A nanobody against an Spx/MgsR family regulator

How can a binder grip a surface that mixes charged helices with the exposed edge of a strand? Polar groups that give up water need new partners, while the nonpolar side chains between them need cover. That was the problem posed to a nanobody by this site on an Spx/MgsR family transcriptional regulator from Pseudomonadota.

Target sequence: MLRVFGIRRCDTMSRAMAWLNEHQLEFHLHDYKKDGVPADRLAGWIERAGWRAIVNTKGTTFRKLPPEVTADLDDARAQPLLTEHPSAIRRPIIEHGGHLLIGFDPAHWSEILKRKSNE

Starting nanobody: QVQLQESGGGLVQPGGSLRLSCAASGLTISDYNMGWFRQAPGKEREFVAMINHRGSITDYADSVKGRFTISRDNGKNTVYLQMDSLKPEDTAVYYCAARDIRIYVPGSERAVDSWGQGTQVTVSS

Predicted complex (target, then binder):
């Protein structure tokens, strides 16, 4: 099953979900504001891709955080930071067939999401 | 034993070109998304370019788009980085990387299964 993680009321998420619908790809949306940050999945994403790939350091939420919170980030410190500030999680995150995709990228989504697993 | 061996680095003037090569042994590059990273003195290593295992998709850091081109030759088990219009800011040690095809995050070092030893590129007058 294709799973989409993010914040529903976001321009990037709207474009991403519209893209999935246009390509007739069924998905389940996990909205952090409604359903909370899934701690076990977040830990797994950080382990697989590293905190730098998961934390949106260029976004407004992250840039407004105090320097003592953001200086010296690592995998362990990113977990509670993102649990408290889900807007700082890069979005969307896609889980599909063992693949982990971070960010909306139609070219890569076409290559990965419209192919059978392990092709 | 897996080895990624970079070559083609050197000293070049601003505006010049270099072509880096990364020859793999002990792994078959067609099973990997291949990438290049670089590290300037006193800075963290940063993403430069990635090419997926099929060669159908490439990604570049904003700072090198339009100037650098990643390519692969699976028959020679080699990946390349063509660097044109070089600037002093491109001075760094360049590392080849073999990346897990199941994790698509171009800038992530965590997805890297194997690193090369690096080759120095110096852009100076």
């Amino acid at each position: 099953m294709l799973r989409v993680f993010g914040i529903r009321r976001c321009d990037t998420m709207s474009r991403a979900m519209a893209w999935l619908n246009e390509h007739q790809l069924e998905f389940h949306l996990h909205d952090y504001k409604k359903d909370g940050v899934p701690a076990d999945r977040l830990a797994g994403w950080i382990e697989r891709a590293g905190w730098r790939a998961i934390v949106n350091t260029k976004g407004t939420t992250f840039r407004k955080l105090p320097p003592e919170v953001t200086a010296d980030l690592d995998d362990a410190r990113a977990q509670p930071l993102l649990t408290e500030h889900p807007s700082a999680i890069r979005r969307p995150i896609i889980e599909h067939g063992g693949h982990l995709l971070i960010g909306f990228d139609p070219a890569h989504w076409s290559e990965i999401l419209k192919r059978k697993s392990n092709e | 034993q897996v080895q990624l061996q970079e070559s083609g680095g050197g000293l070049v003037q601003p505006g010049g070109s270099l072509r880096l090569s990364c020859a793999a042994s002990g792994l078959t590059i067609s099973d990997y998304n291949m990438g290049w990273f670089r590290q300037a003195p006193g800075k963290e290593r940063e993403f430069v370019a990635m090419i997926n295992h099929r060669g159908s998709i490439t990604d570049y850091a904003d700072s090198v788009k339009g100037r650098f081109t990643i390519s692969r030759d699976n028959g020679k088990n080699t990946v390349y980085l063509q660097m044109d219009s070089l600037k002093p800011e491109d001075t760094a040690v360049y590392y080849c990387a073999a990346r897990d095809i199941r994790i698509y995050v171009p800038g992530s070092e965590r997805a890297v299964d194997s690193w090369g030893q690096g080759t120095q590129v110096t852009v100076s007058s």

All structures and outcomes here were computed, and none was tested at the bench. Residues are numbered sequentially along each chain, without an antibody numbering scheme.

The starting binder met the target mainly through two loops. CDR2 lay against the helix carrying target H108 and E111, while CDR3 paired with the strand at target L100 and reached the helix end around target A49. Each trial was compared with the parent, meaning the best design up to that point.

Trial 1 made I103L in CDR3 and was predicted to be harmless, ranking about level with the parent. Isoleucine had rested against target R48, and leucine also reached target A49 and L100. Neighbouring binder R102 gained contacts too, but these additions brought no clear benefit, so I103 stayed.

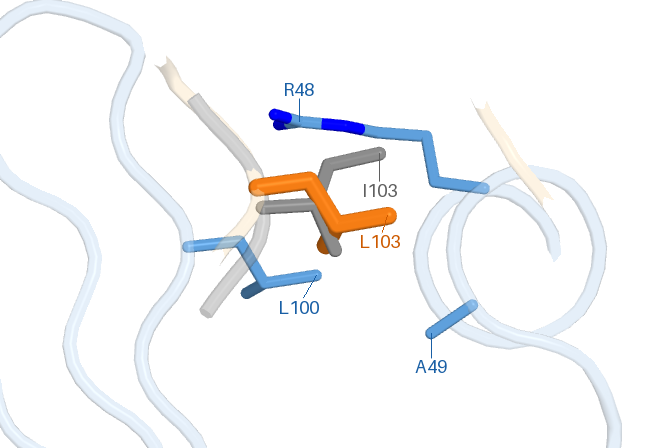
I103L beside target R48, A49 and L100, with the old side chain gray, the new one orange and target residues blue. Here and below, any dashes link polar atoms that lie close in one sampled model; the text follows the consensus of the predictions, so the two can differ.

Trial 2, R110L in CDR3, ranked worse. The arginine had hydrogen-bonded to the backbone of target I46 and E47, lain along R48, A49 and G50, and formed a salt bridge with D75. Leucine can pack but offers neither charge nor side-chain hydrogen bonds, which probably mattered. The variant could not be placed reliably on the target.

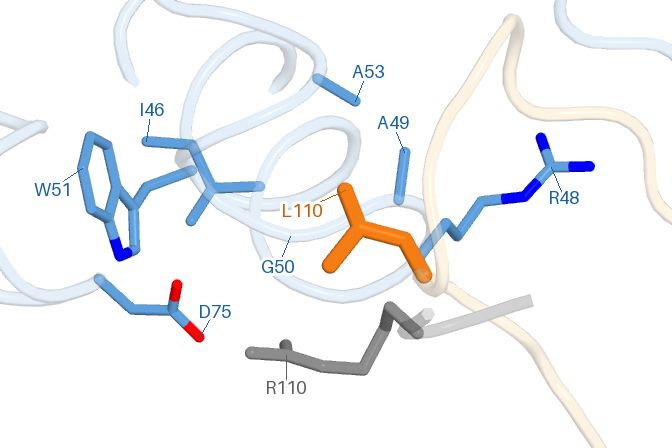
R110L overlaid on the parent's pose, near target I46, R48, A49 and D75.

Trial 3 combined R102K+Y104F in CDR3, and predicted binding was stronger. Both positions kept their backbone hydrogen bonds with target L100. The lysine added a hydrogen bond to the backbone of target G97 and packed against G98 and H99. Phenylalanine still touched target H108 but, lacking the hydroxyl, no longer hydrogen-bonded to it. Either edit could have supplied the gain, and both were carried forward.

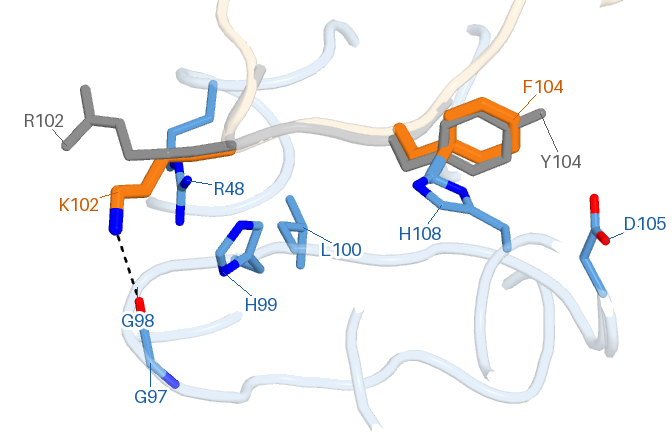
R102K+Y104F with target G97, G98, H99, L100 and H108.

Trial 4 made F104A, and predicted affinity increased. Alanine kept the backbone pairing with target L100 and exchanged the ring's contact with target H108 for one with L101. This suggested that strand pairing mattered more here than a ring against H108. The variant became the parent.

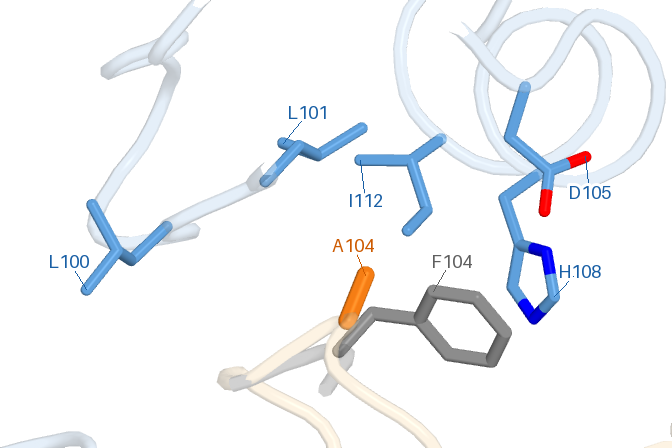
F104A among target L100, L101, H108 and I112.

Trial 5, I101F in CDR3, was a predicted loss. Both side chains only grazed target H99, so the local contacts did not explain it. Elsewhere, binder A104 gained contact with target H108, while binder R110 lost its hydrogen bond to target I46 and its packing against R48. The larger residue may have disturbed the loop's seating.

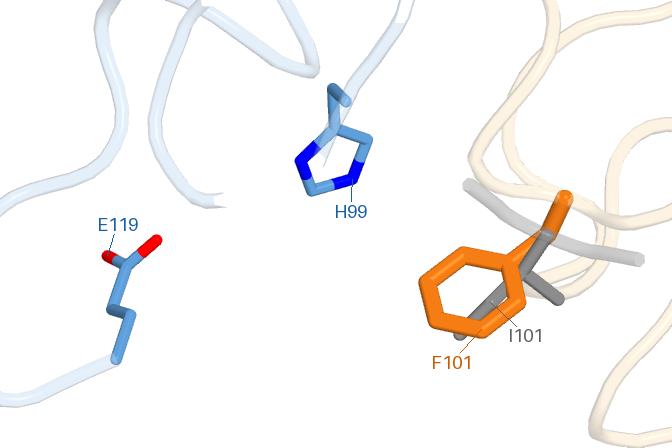
I101F near target H99 and E119.

Trial 6 paired a CDR2 edit with a CDR3 edit, R54E+A111W, and ranked far worse. Binder R54 had formed a salt bridge with target E111 and leaned on target R115 despite their like charges. Binder A111 had only brushed target R48. No dependable pose emerged, so repulsion between the glutamates and crowding by tryptophan were only possible explanations.

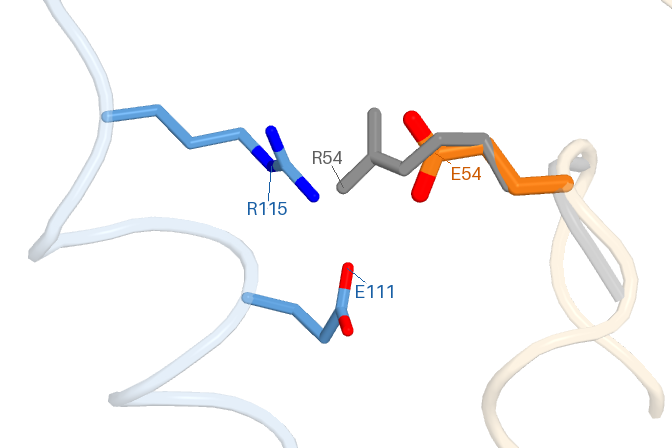
R54E overlaid on the parent's pose, with target E111 and R115.

Trial 7 made S56N+S108G, and predicted binding was much weaker. In CDR2, S56 had hydrogen-bonded to target E111, and in CDR3, S108 had bonded to the backbone of target A49. Asparagine changes the reach of the polar group, while glycine removes it and loosens the loop. Either could have hurt, but the variant's placement was uncertain.

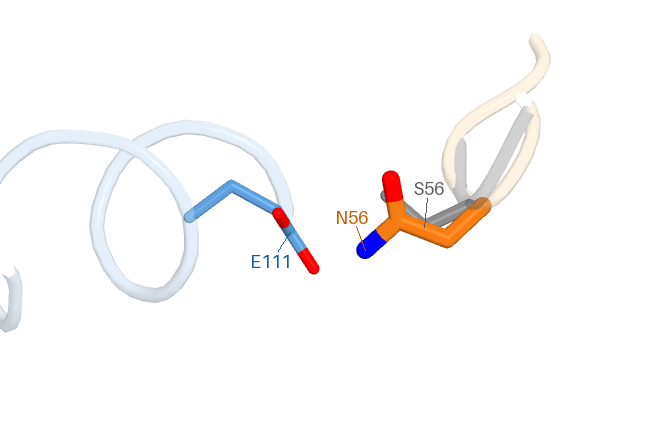
S56N overlaid on the parent's pose, beside target E111.

Trial 8, N52Y+D59G in CDR2, brought a large predicted loss. The asparagine had scarcely met target E111, whereas tyrosine hydrogen-bonded to target H108 and packed against it and I112. Glycine removed a like charge near target D105 but gave up the aspartate's hydrogen bond to H108, and binder S56 lost its bond to target E111. The new packing apparently could not make up for the disrupted polar contacts.

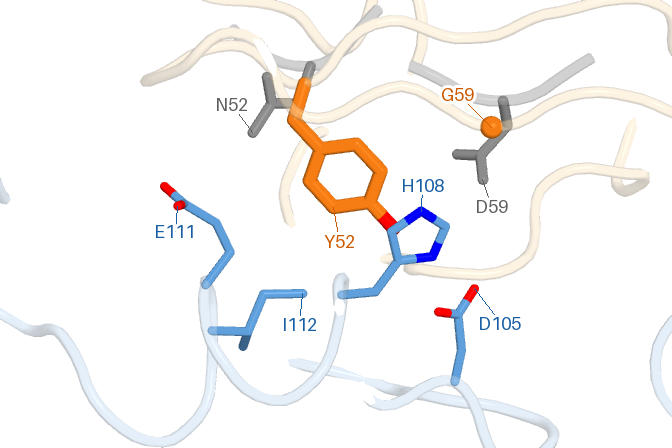
N52Y+D59G with target D105, H108, E111 and I112.

Trial 9 introduced N52W+A111P and was predicted to be very harmful. The original residues had made only glancing contact with target E111 and R48, respectively, so lost contacts explained little. Tryptophan's bulk or proline's restricted backbone may have been at fault, though there was no trustworthy pose to inspect.

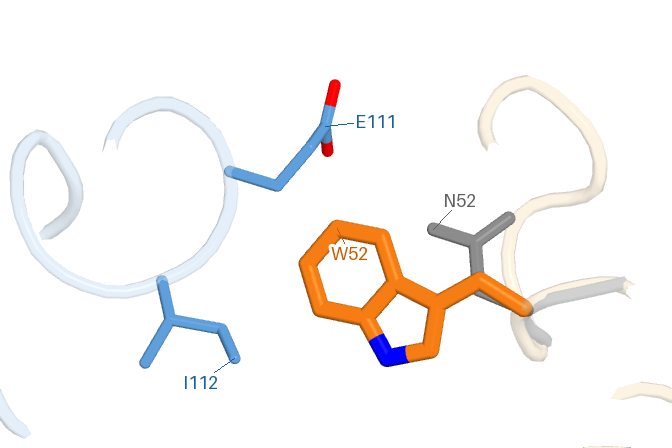
N52W overlaid on the parent's pose, near target E111 and I112.

In trial 10, R54K+A111R, predicted affinity decreased sharply. Lysine kept the charge but held no steady contact, losing the salt bridge to target E111, and the new arginine merely skimmed target A53. The binder shifted, gaining contacts that included a salt bridge from its D100 to target R48. It lost the bridge from its framework E44 to target R52, the S56 bond to target E111 and the I57 packing against target H108. Either edit might have caused this loosening of CDR2.

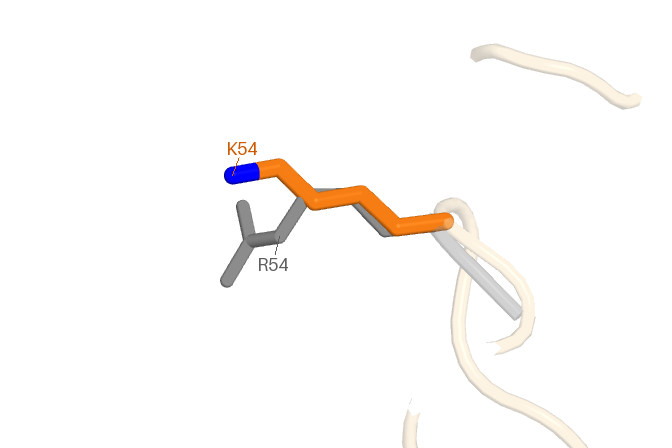
R54K, with the parent binder laid onto the variant's pose.

Trial 11, R110Y+A111I, ranked far worse and gave no reliable pose. Tyrosine could not reproduce the arginine's salt bridge to target D75 and was a poor substitute for its bonds to the I46 and E47 backbone. That was a plausible cause, although the bulkier isoleucine near target R48 may have contributed.

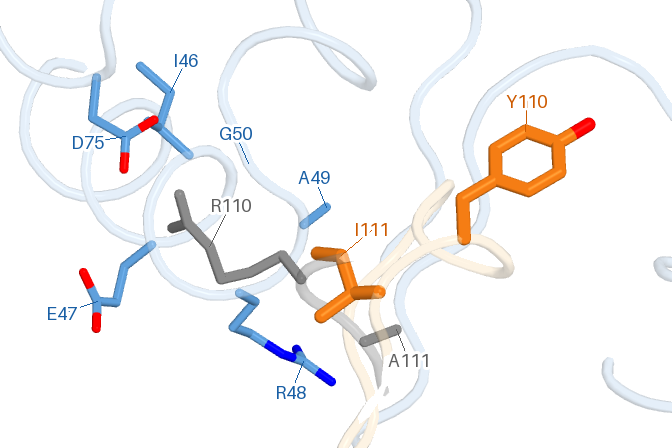
R110Y+A111I overlaid on the parent's pose, with target I46 through G50 and D75.

Trial 12 made K102R+A111Q, with much weaker predicted binding. It removed the lysine that had contacted target G97, G98 and H99, and enlarged the alanine beside target R48. The resulting pose was uncertain. Since the starting design had accommodated R102, suspicion fell on the glutamine, but its effect was not isolated.

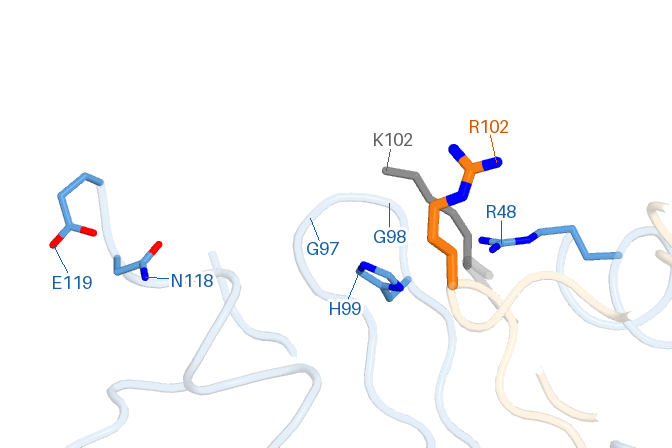
K102R near target R48, G97, G98 and H99.

Trial 13 combined I57L+A104H and was predicted to be helpful. In CDR2, leucine kept the packing against target H108 and E111 and extended it to A107. In CDR3, histidine retained the backbone pairing with target L100, hydrogen-bonded to H99 and nestled against H99, L100, L101 and I112. A ring could therefore fit here, with different partners from the earlier tyrosine and phenylalanine. Both edits entered the parent, their separate contributions unknown.

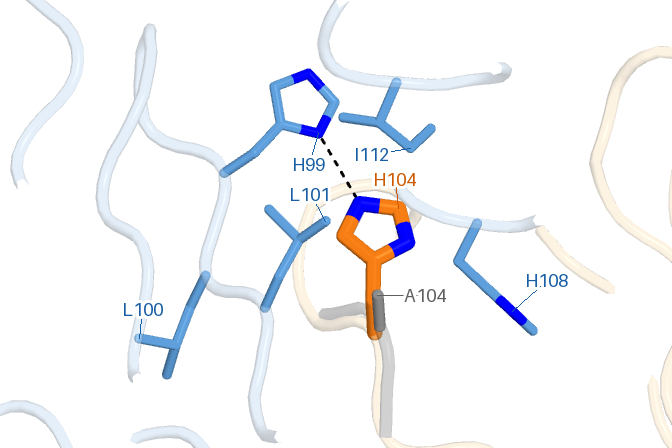
A104H among target H99, L100, L101, H108 and I112.

Trial 14, R54Y+L57M in CDR2, ranked worse. Methionine touched the same target residues as leucine, while tyrosine kept the packing against target R115 but lost the salt bridge to E111. The missing charge pair seemed the likelier cause, even though repulsion from R115 was also removed.

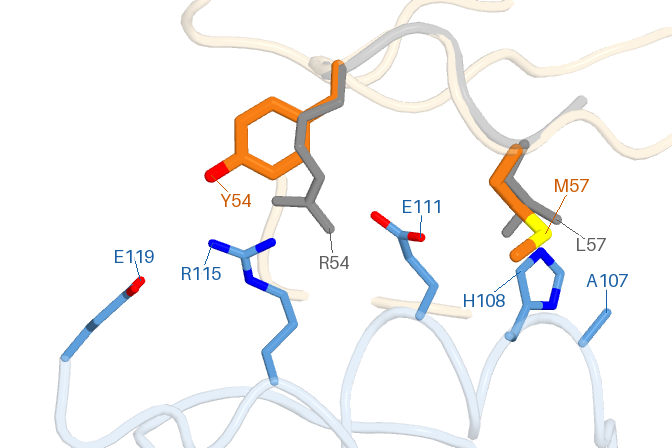
R54Y+L57M with target A107, H108, E111 and R115.

With N52M+R110G in trial 15, predicted affinity decreased. In this parent, binder N52 hydrogen-bonded to target E111, and methionine replaced that bond with packing against E111 and I112. Glycine left only faint contact with target A49 and A53 in place of the arginine's network. Binder S56 and S108 also lost their hydrogen bonds. A new backbone bond from binder H104 to target I102 and packing of binder P106 against target D105 evidently did not compensate.

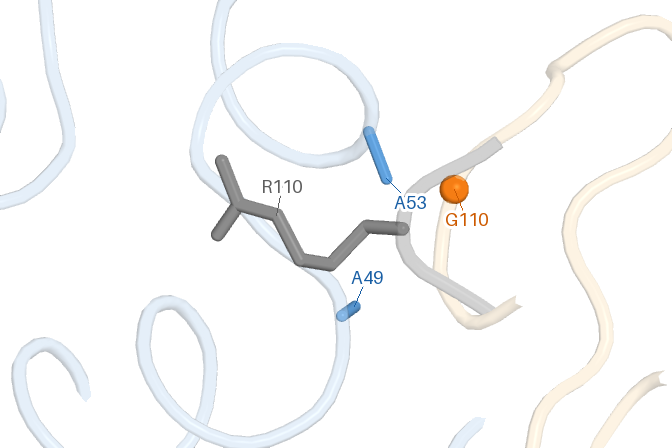
R110G near target A49 and A53, with the parent binder laid onto the variant's pose.

Trial 16, D59V+R110G, produced a large predicted loss and no dependable pose. Valine could not keep the aspartate's hydrogen bond to target H108, and glycine could not reach target D75. Removing polar contacts from both loops at once may have left too little to position the binder.

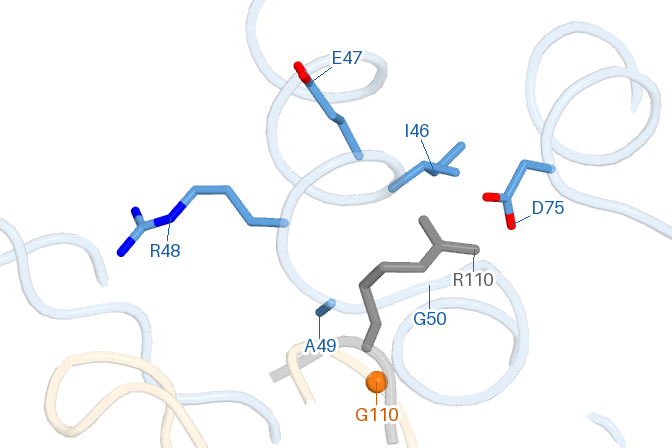
R110G with target I46 through G50 and D75.

Trial 17 made R110D alone and ranked far worse, with no reliable placement. In the parent's geometry, aspartate would face target D75 and the backbone carbonyls of I46 and E47. Repulsion there could explain why reversing the charge cost more than removing it with leucine.

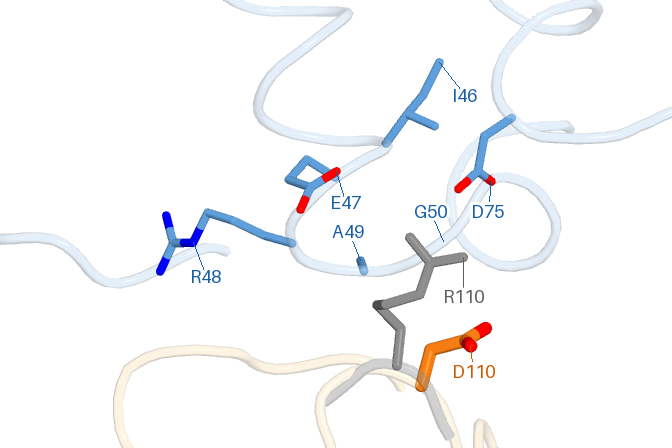
R110D overlaid on the parent's pose, near target I46, E47 and D75.

The best design was the one from trial 13, carrying I57L+R102K+Y104H relative to the start. It ranked far better than the starting nanobody, and its interface was predicted with moderate confidence.

Final sequence: QVQLQESGGGLVQPGGSLRLSCAASGLTISDYNMGWFRQAPGKEREFVAMINHRGSLTDYADSVKGRFTISRDNGKNTVYLQMDSLKPEDTAVYYCAARDIKIHVPGSERAVDSWGQGTQVTVSS

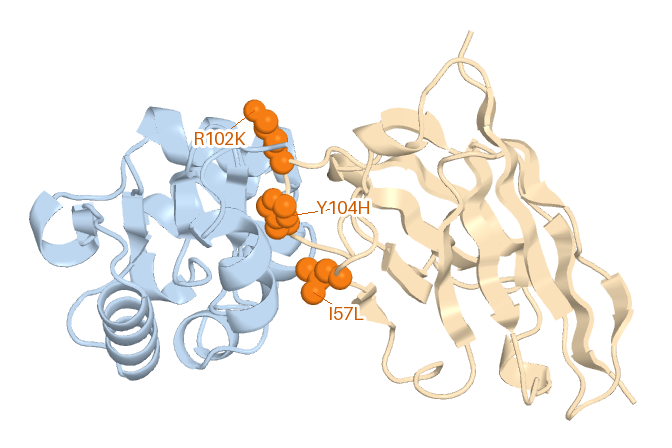
The final complex, with the target pale blue, the binder pale orange and side chains that differ from the start as orange spheres.

The predictions favored a binder that engaged both helices and the strand between them. The clearest preference was arginine at binder 110, meeting the backbone of target I46 and E47 and the charge of D75, with binder S108 bonding nearby. Along the strand, they favored backbone pairing from binder 102 and 104 to target L100. Lysine and histidine served there in the best design, although alanine also did well at 104, and aliphatic residues at binder 103 and 105 supplied packing. Against target H108 and E111, the favored CDR2 combined leucine at 57, arginine at 54 and the small polar side chains of N52, S56 and D59, though this evidence came from paired edits.

The predictions argued against replacing binder R110 or R54, trading CDR2 hydrogen bonds for bulk, or placing phenylalanine at binder 101. They also favored leaving binder A111 alone, since every variant that changed it ranked far worse, although always alongside another edit.